# A minibinder interface on ribonuclease VapC

Target, ribonuclease VapC from Actinomycetota: MTTSGPTTFVDTNVLVYAHDKGQGERSDIAESILRSLWESDTGIVSTQVLQEFYAEVTKKLNPPMPPAEARDLVIQYGPWCTQDTDLQLLVSASRLHQDHQVSWRDALIIEAALRSGASTLLTEDLHHGRIFGTLTVRDPFRPAR

Starting binder, 73 residues: SLEEAIEVLRRFRERNPRQAEFLFERFGIDLDDDDDLDDERLREILEDMARAFGRQYGRYHPDYVRELREALQ

Predicted structure:
Amino acid sequence: MTTSGPTTFVDTNVLVYAHDKGQGERSDIAESILRSLWESDTGIVSTQVLQEFYAEVTKKLNPPMPPAEARDLVIQYGPWCTQDTDLQLLVSASRLHQDHQVSWRDALIIEAALRSGASTLLTEDLHHGRIFGTLTVRDPFRPAR
Amino acid sequence: SLEEAIEVLRRFRERNPRQAEFLFERFGIDLDDDDDLDDERLREILEDMARAFGRQYGRYHPDYVRELREALQ
């Protein structure tokens, strides 16, 4: 008997906001969403997301996150990390890139999210509500009405 | 007790199968195959796991961390 609900693939920028205290409301929103995903065991990332996360938090935060702290967070997200970049992902992403007018980077993320079985891709970098097969893009920072 | 600790971990697994799978594989534990380790070795493994669990996931699962630590006392 399954106890899991629908899963959410979290893109790099949302993950970074959750750990960037200087971003105020966006940090609070991202942290709240990620806490819910931890509590329900429904979050997903890929090794690509974690690679980008490490690079971003150790370089771009003010102050930059110490490497040891960033490493601990990468380990912490291990349970969510179900997708790695392999040849089949590259081929699938290239078809998406060809057919849907998305960047190569975005195609890789979308395909990782699709392959993971996620129903939602959480990102600010694509149009909110855009659909790729069974995956719906959601921008968590979209203003409430 | 070890039995209490195992029961806490089974409840965690039921609710959080993906986090449990990652955690248990990291420490080499199979809750459904308990005849491969003696109690002393199992306690050592579970204590190591409880420390890592508390450090990395305790803010999301404080009740499980507390119950596990109490069971291992």
């Amino acid at each position: 008997m399954t106890t899991s609900g629908p899963t959410t693939f979290v893109d790099t920028n949302v993950l970074v906001y959750a750990h960037d205290k200087g971003q105020g409301e966006r940090s609070d929103i991202a942290e709240s969403i990620l806490r819910s995903l931890w509590e329900s065991d429904t979050g997903i990332v890929s090794t690509q997301v974690l690679q980008e996360f490490y690079a971003e938090v150790t370089k771009k935060l003010n102050p930059p996150m110490p490497p040891a702290e960033a490493r601990d967070l990468v380990i912490q997200y291990g349970p969510w990390c179900t997708q790695d970049t392999d040849l089949q992902l590259l081929v699938s992403a290239s078809r998406l890139h060809q057919d849907h007018q998305v960047s190569w980077r975005d195609a890789l993320i979308i395909e990782a999210a699709l392959r993971s079985g996620a129903s939602t891709l959480l990102t600010e970098d694509l149009h909110h509500g855009r659909i790729f097969g069974t995956l719906t893009v959601r921008d968590p920072f979209r203003p409430a009405r | 007790s070890l039995e209490e600790a195992i029961e806490v971990l089974r409840r965690f697994r039921e609710r959080n199968p993906r986090q449990a799978e990652f955690l248990f594989e990291r420490f080499g534990i199979d809750l459904d195959d308990d005849d491969d380790l003696d109690d002393e070795r199992l306690r050592e493994i579970l204590e190591d796991m409880a420390r890592a669990f508390g450090r990395q996931y305790g803010r999301y699962h404080p009740d499980y961390v507390r119950e596990l630590r109490e069971a291992l006392q």

The site is mostly helical. It includes target L34, R35, W38 and E39, the nearby loop residue D41, and a second stretch running from D72 to P79. In the starting design, binder helix 2 sets R18, Q19 and F22 against target W38, D41, G78 and P79. Binder helix 3 and the loop after it reach target R35, W38, D72, Q76 and P79.

All structures and shifts in binding described here are computed predictions, not measurements. Each mutant is built on the best design so far, called the current lead, and compared with it.

## Helix 2 and the loop before it

The first mutant combines N16→K with A52→F and ranks higher than the starting design. Binder N16 only grazes the target, whereas the longer, positive lysine forms a salt bridge with target E39, hydrogen-bonds to its backbone and rests against E39 and D41. In helix 3, F52 reaches target I75, which alanine does not. Either change could account for the gain, and both enter the current lead.

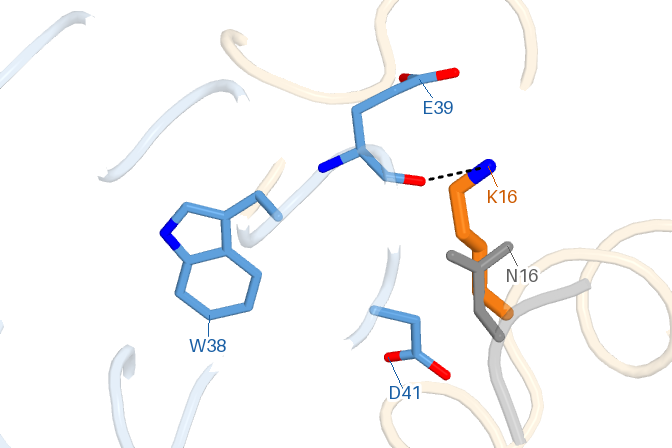
N16→K beside target W38, E39 and D41, with the old side chain gray, the new one orange and target residues blue. Each close-up shows one of several predicted models, with close polar atoms joined by dashes; the text goes by what most predictions agree on, which may be fewer bonds.

Q19→M together with E21→L is expected to hurt. Methionine still lies against target W38 and P79, but the glutamine's hydrogen bonds to D41 and the W38 backbone are gone, as is binder Q56's packing on target Q76. Binder position 21 has no lasting contact in either form, so the missing amide is the likelier cause.

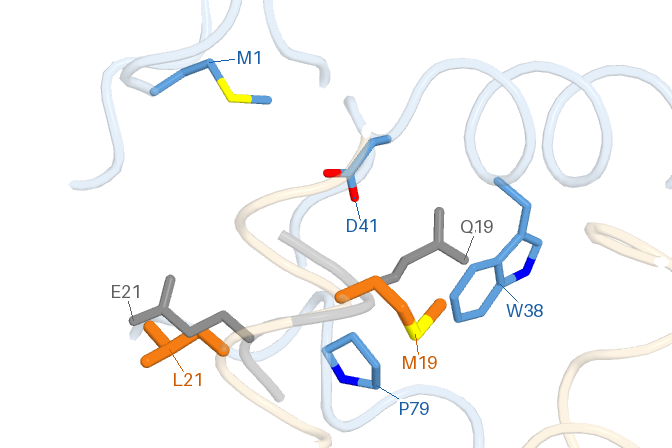
Q19→M and E21→L, with target W38, D41 and P79.

With F22→I, the design ranks far lower. The binder's phenylalanine covers target G78 and P79, and the mutant cannot be placed on the target with confidence. A flat ring probably fits over the exposed glycine backbone and the proline better than a short, branched side chain.

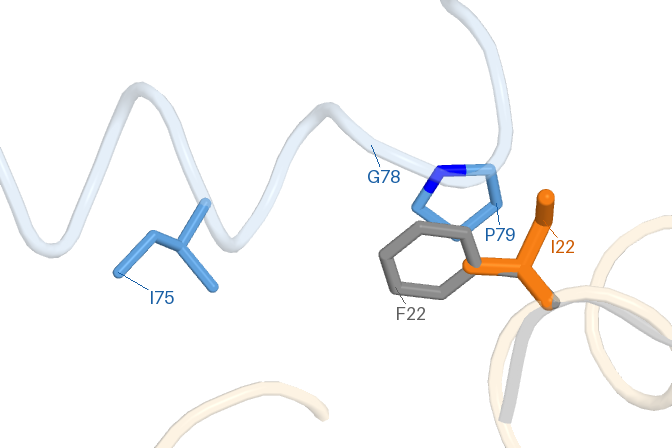
F22→I laid onto the earlier design's pose, near target I75, G78 and P79.

Q19→A is expected to hurt greatly, and the binding pose becomes uncertain. Alanine has neither the amide nor the length with which binder Q19 engages target W38, D41 and P79. Made alone, this change shows how much the prediction depends on that glutamine.

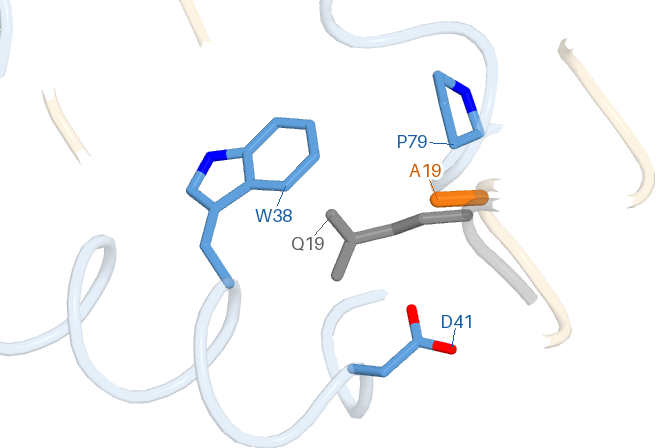
Q19→A, with target W38, D41 and P79.

Pairing K16→R with Q19→M puts the mutant far below the current lead, without a reliable pose. Arginine keeps the positive charge that suits target E39, but methionine again removes the amide at binder position 19. The drop exceeds that of the earlier methionine mutant, so arginine may add to it, although its effect is not isolated.

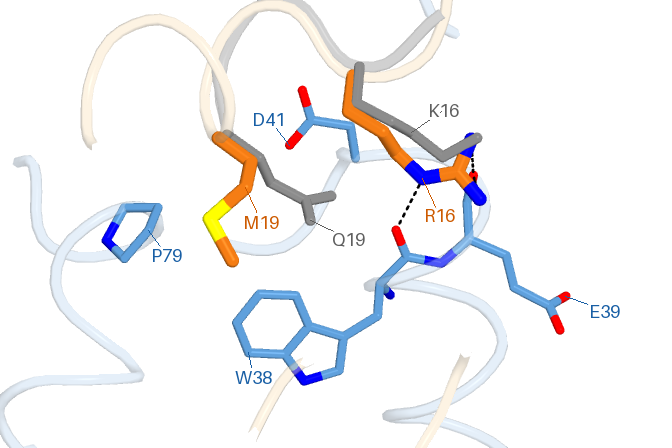
Q19→M and K16→R, with target W38, E39, D41 and P79.

## Charged contacts and the helix 2 face

The mutant carrying K16→S and R59→Y ranks lower. In the current lead, binder K16 and R59 form salt bridges with target E39 and E31, respectively, and neither replacement is charged. Losing both may explain the result, but the mutant's pose is too uncertain to check.

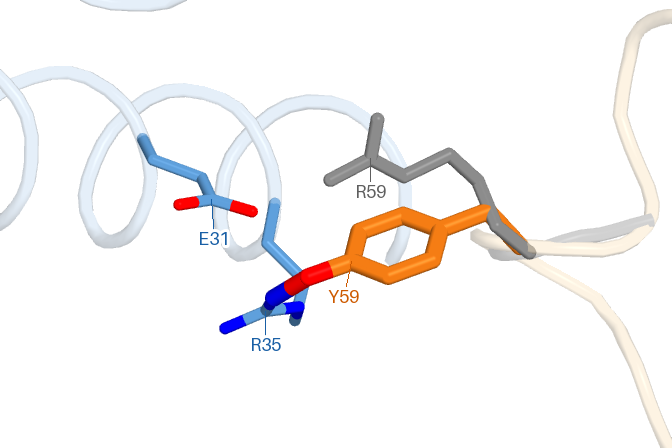
R59→Y, with target E31 and R35.

K16→N with G54→I leaves the ranking about the same. The restored asparagine gives up the salt bridge to target E39, and binder position 54, in helix 3, makes no steady contact as either residue. Perhaps the lysine matters little and F52 supplied the earlier gain, or perhaps I54 offsets its loss. The current lead keeps K16 and G54.

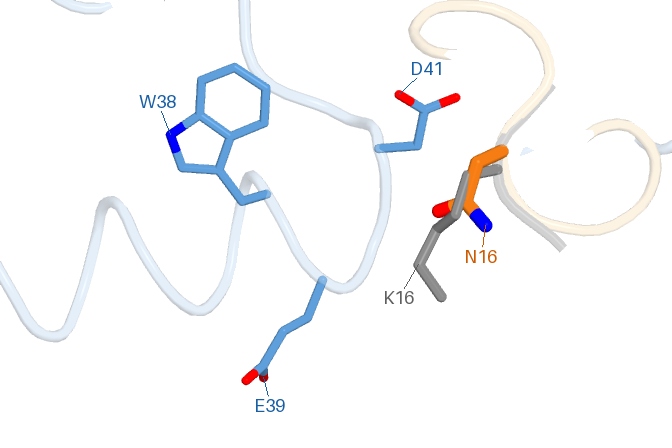
K16→N, with target W38, E39 and D41.

Together, R18→T and R55→N are expected to hurt. Binder R18 lies against target D41 and hydrogen-bonds to it through the backbone, while binder R55 forms a salt bridge with target D72. Short, neutral side chains plausibly serve these acidic residues less well, though no dependable pose emerges and the two effects cannot be separated.

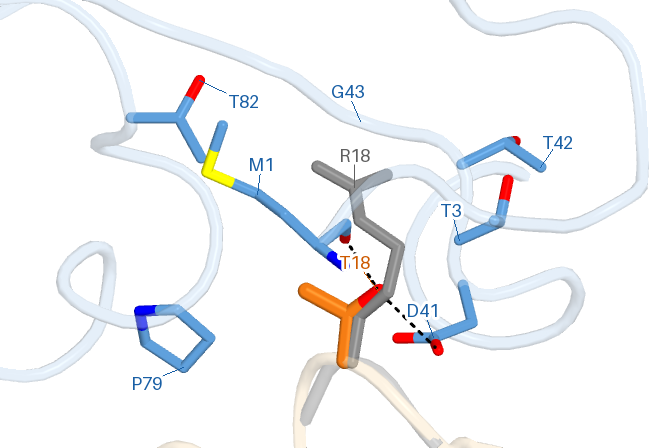
R18→T, with target D41, T42, G43 and P79.

F22→R ranks lower, again with an uncertain pose. The drop is smaller than with isoleucine, but a flexible, charged side chain also appears to be a poor substitute for the ring over target G78 and P79.

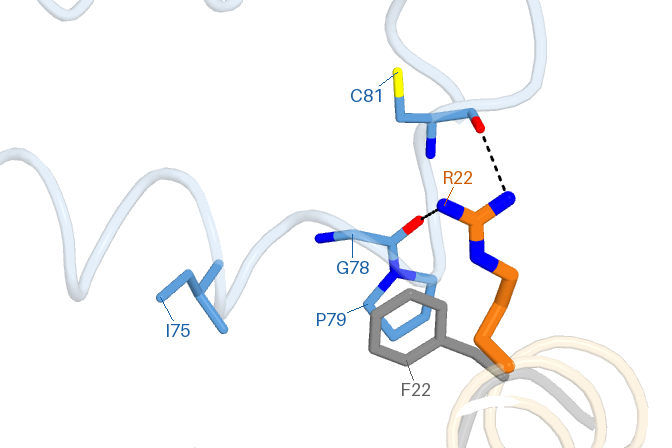
F22→R, with target I75, G78, P79 and C81.

A large fall in rank follows P17→G with R26→I. These residues of binder helix 2 only brush target D41 and I75, respectively, so their contacts do not explain it, and the mutant has no trustworthy pose. Exchanging rigid proline for flexible glycine may loosen the start of the helix.

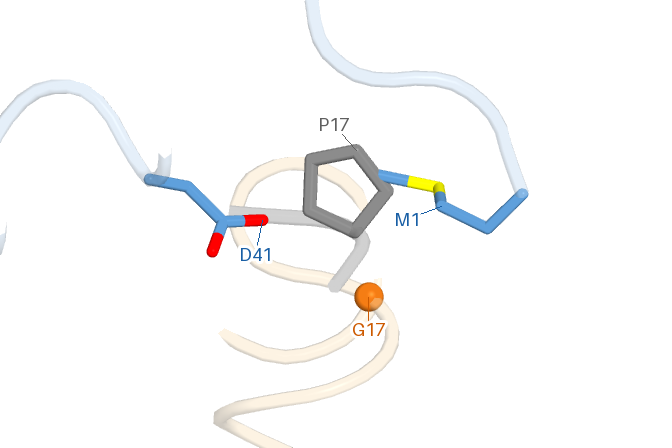
P17→G, with target M1 and D41.

On its own, P17→N is expected to hurt severely and leaves the pose unresolved. Since the binder's proline scarcely meets target D41, its role is probably structural: it may hold the backbone so that binder R18 and Q19 face the target.

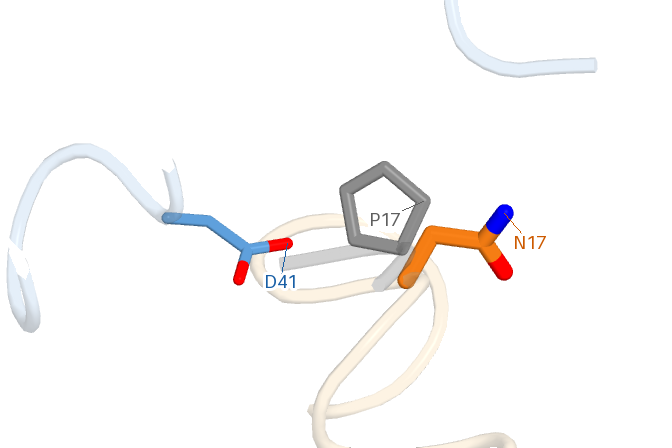
P17→N, with target D41.

## The loop after helix 3 and the end of helix 2

Combining K16→L and Y60→Q gives a lower rank. Leucine touches target D41 but loses the bonds to E39. Glutamine, in the loop after helix 3, stays against target W38 and adds a hydrogen bond to Q76, yet gives up the tyrosine's contact with R35. Binder Q56 and Y57 also lose packing on target Q76 and P79, and binder R59 loses its salt bridge to E31. The new hydrogen bond apparently does not make up for all this.

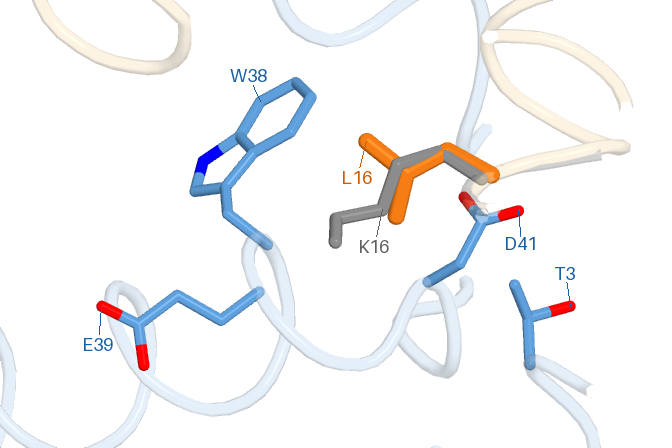
K16→L, with target W38, E39 and D41.

Y60→W is expected to help. The binder's tyrosine rests on target R35 and W38, while tryptophan keeps those contacts, extends to E31 and L34, and hydrogen-bonds to Q76. Binder R59 also settles against target E31. The larger ring system likely covers more of this helical surface while still supplying a hydrogen-bond donor. W60 joins the current lead.

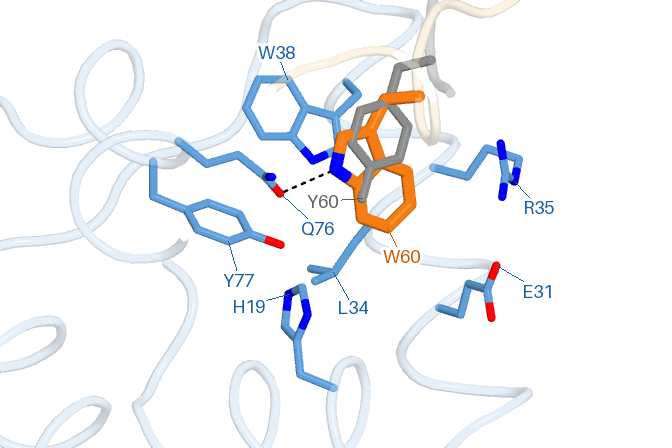
Y60→W, with target E31, L34, R35, W38 and Q76.

The R26→M mutant ranks much lower. Binder R26 makes only a glancing contact with target I75, and methionine makes no steady one, which seems too little to explain the drop. Binder Y57 also loses its hydrogen bond to the target Q76 backbone, so the arginine may support the interface indirectly.

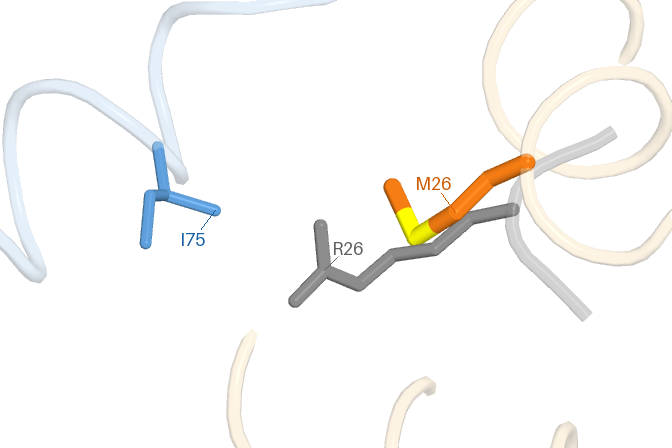
R26→M, with target I75.

## Helices 2 and 3 and their adjoining loops

Q19→H with Q56→F is expected to hurt badly, and no pose is predicted with confidence. Rings replace two binder glutamines, one engaging target W38, D41 and P79 and the other lying against target Q76. Histidine can hydrogen-bond but may lack glutamine's reach and flexibility. Its share of the loss is unknown.

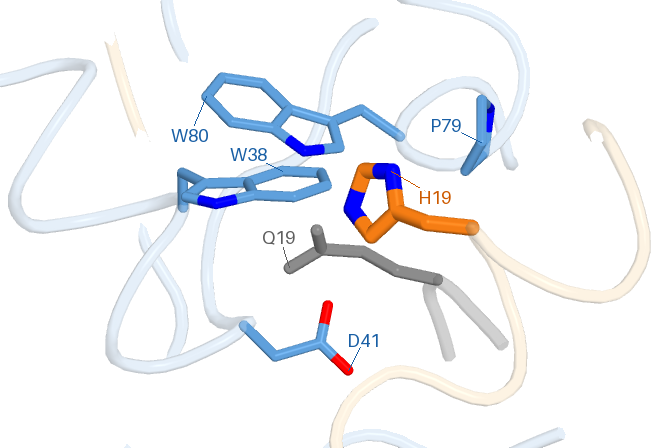
Q19→H, with target W38, D41, P79 and W80.

With K16→V and P17→E, the rank drops steeply. Valine touches target D41 but no longer engages E39. Binder E17 gains a backbone hydrogen bond to target D41 as binder Q19 loses its own, and binder Q56 picks up contact with target D72. Removing the proline and placing a negative charge near acidic target residues could both contribute.

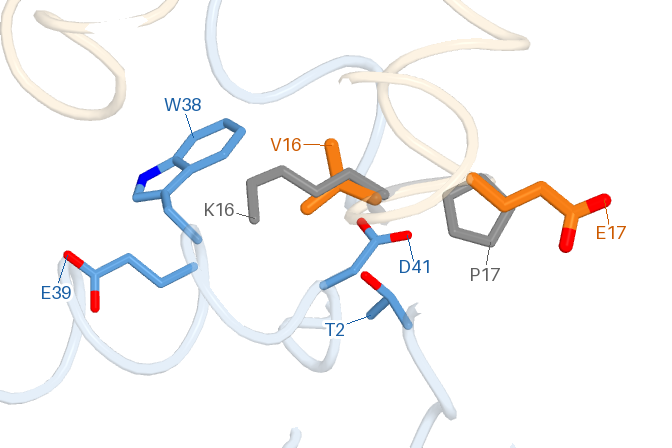
K16→V and P17→E, with target W38, E39 and D41.

Q56→T alone ranks far lower. Threonine preserves the backbone hydrogen bond to target Q76 but not the glutamine's packing against it. Farther away, binder R18 gains a hydrogen bond to the target P79 backbone, and binder Q19 loses its backbone bond to target D41. The short, branched side chain may fit the end of helix 3 poorly and shift the binder.

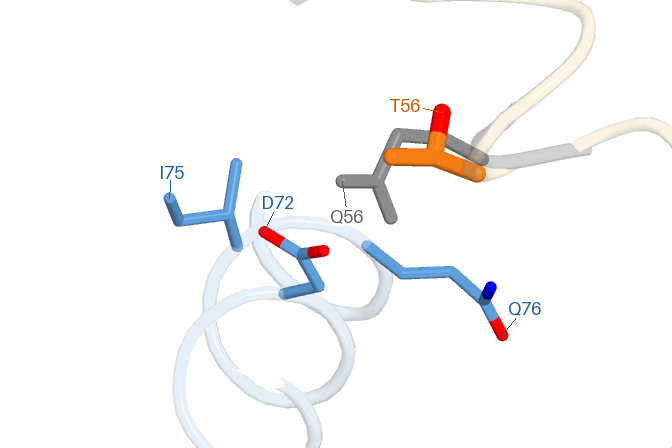
Q56→T, with target D72, I75 and Q76.

P17→R with H61→Y is expected to hurt substantially. Binder H61 lies against target W38, but the mutant's pose is too doubtful to show whether tyrosine does the same. The result resembles every other replacement of binder P17, so the lost proline may be sufficient explanation.

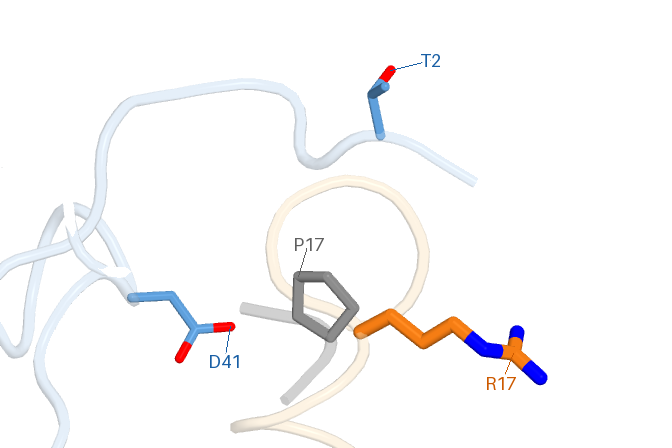
P17→R, with target T2 and D41.

G54→I with R59→K ranks higher and becomes the current lead. Binder R59 hydrogen-bonds to target H19 and the A18 backbone, but sits close to the like charges of target K21 and R35. Lysine gives up those bonds and avoids the close approaches, while keeping the salt bridge to target E31 and the backbone hydrogen bond to R35. Binder W60 now also packs against target Q76. Reduced repulsion is a plausible reason for the gain, but I54, which has no steady target contact, could help by stiffening helix 3. Neither change is tested alone.

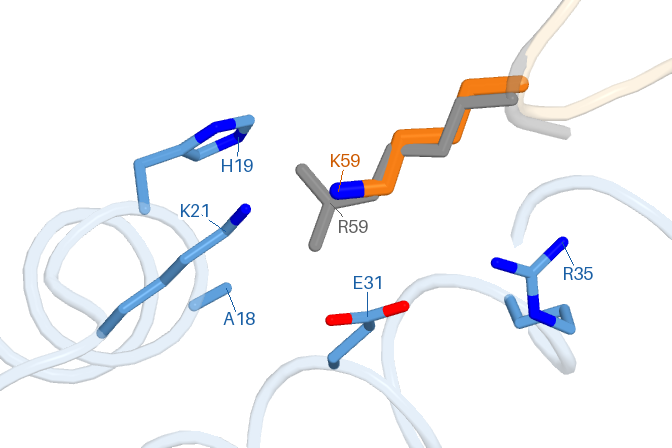
R59→K, with target A18, H19, K21, E31 and R35.

## The interface as a whole

The best design overall carries N16→K, A52→F, G54→I, R59→K and Y60→W. It ranks far higher than the starting design, and its interface is predicted with confidence.

Final binder: SLEEAIEVLRRFRERKPRQAEFLFERFGIDLDDDDDLDDERLREILEDMARFFIRQYGKWHPDYVRELREALQ

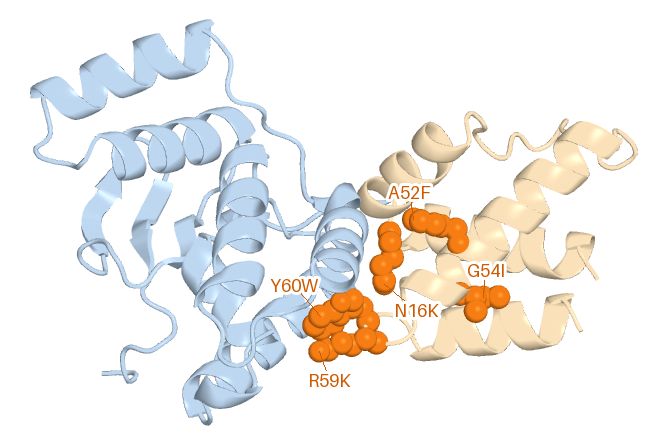
The final complex, with the target pale blue, the binder pale orange and side chains that differ from the start as orange spheres.

The predictions favor a binder that surrounds target W38 and covers the stretch from I75 to P79. On the binder, this means glutamine at 19 to hydrogen-bond with target D41 and the W38 backbone, phenylalanine at 22 over target G78 and P79, and glutamine at 56 against target Q76. Tryptophan at 60, spanning target E31 to W38 and reaching Q76, is the clearest single improvement. Binder Y57 and H61 add packing on target W38, and binder F52 covers target I75, although their separate contributions are unknown.

Positive side chains appear to suit the target's acidic residues: binder K16 at E39, R18 at D41, R55 at D72 and K59 at E31. This evidence comes from paired changes, and the need for K16 is especially uncertain.

The predictions disfavor removing the amide at binder position 19, putting short, branched residues at 22 or 56, and possibly crowding positive charge against target K21 and R35. They also favor keeping binder P17 and R26, which hardly touch the target but are each expected to cost a great deal of binding in the replacements tried.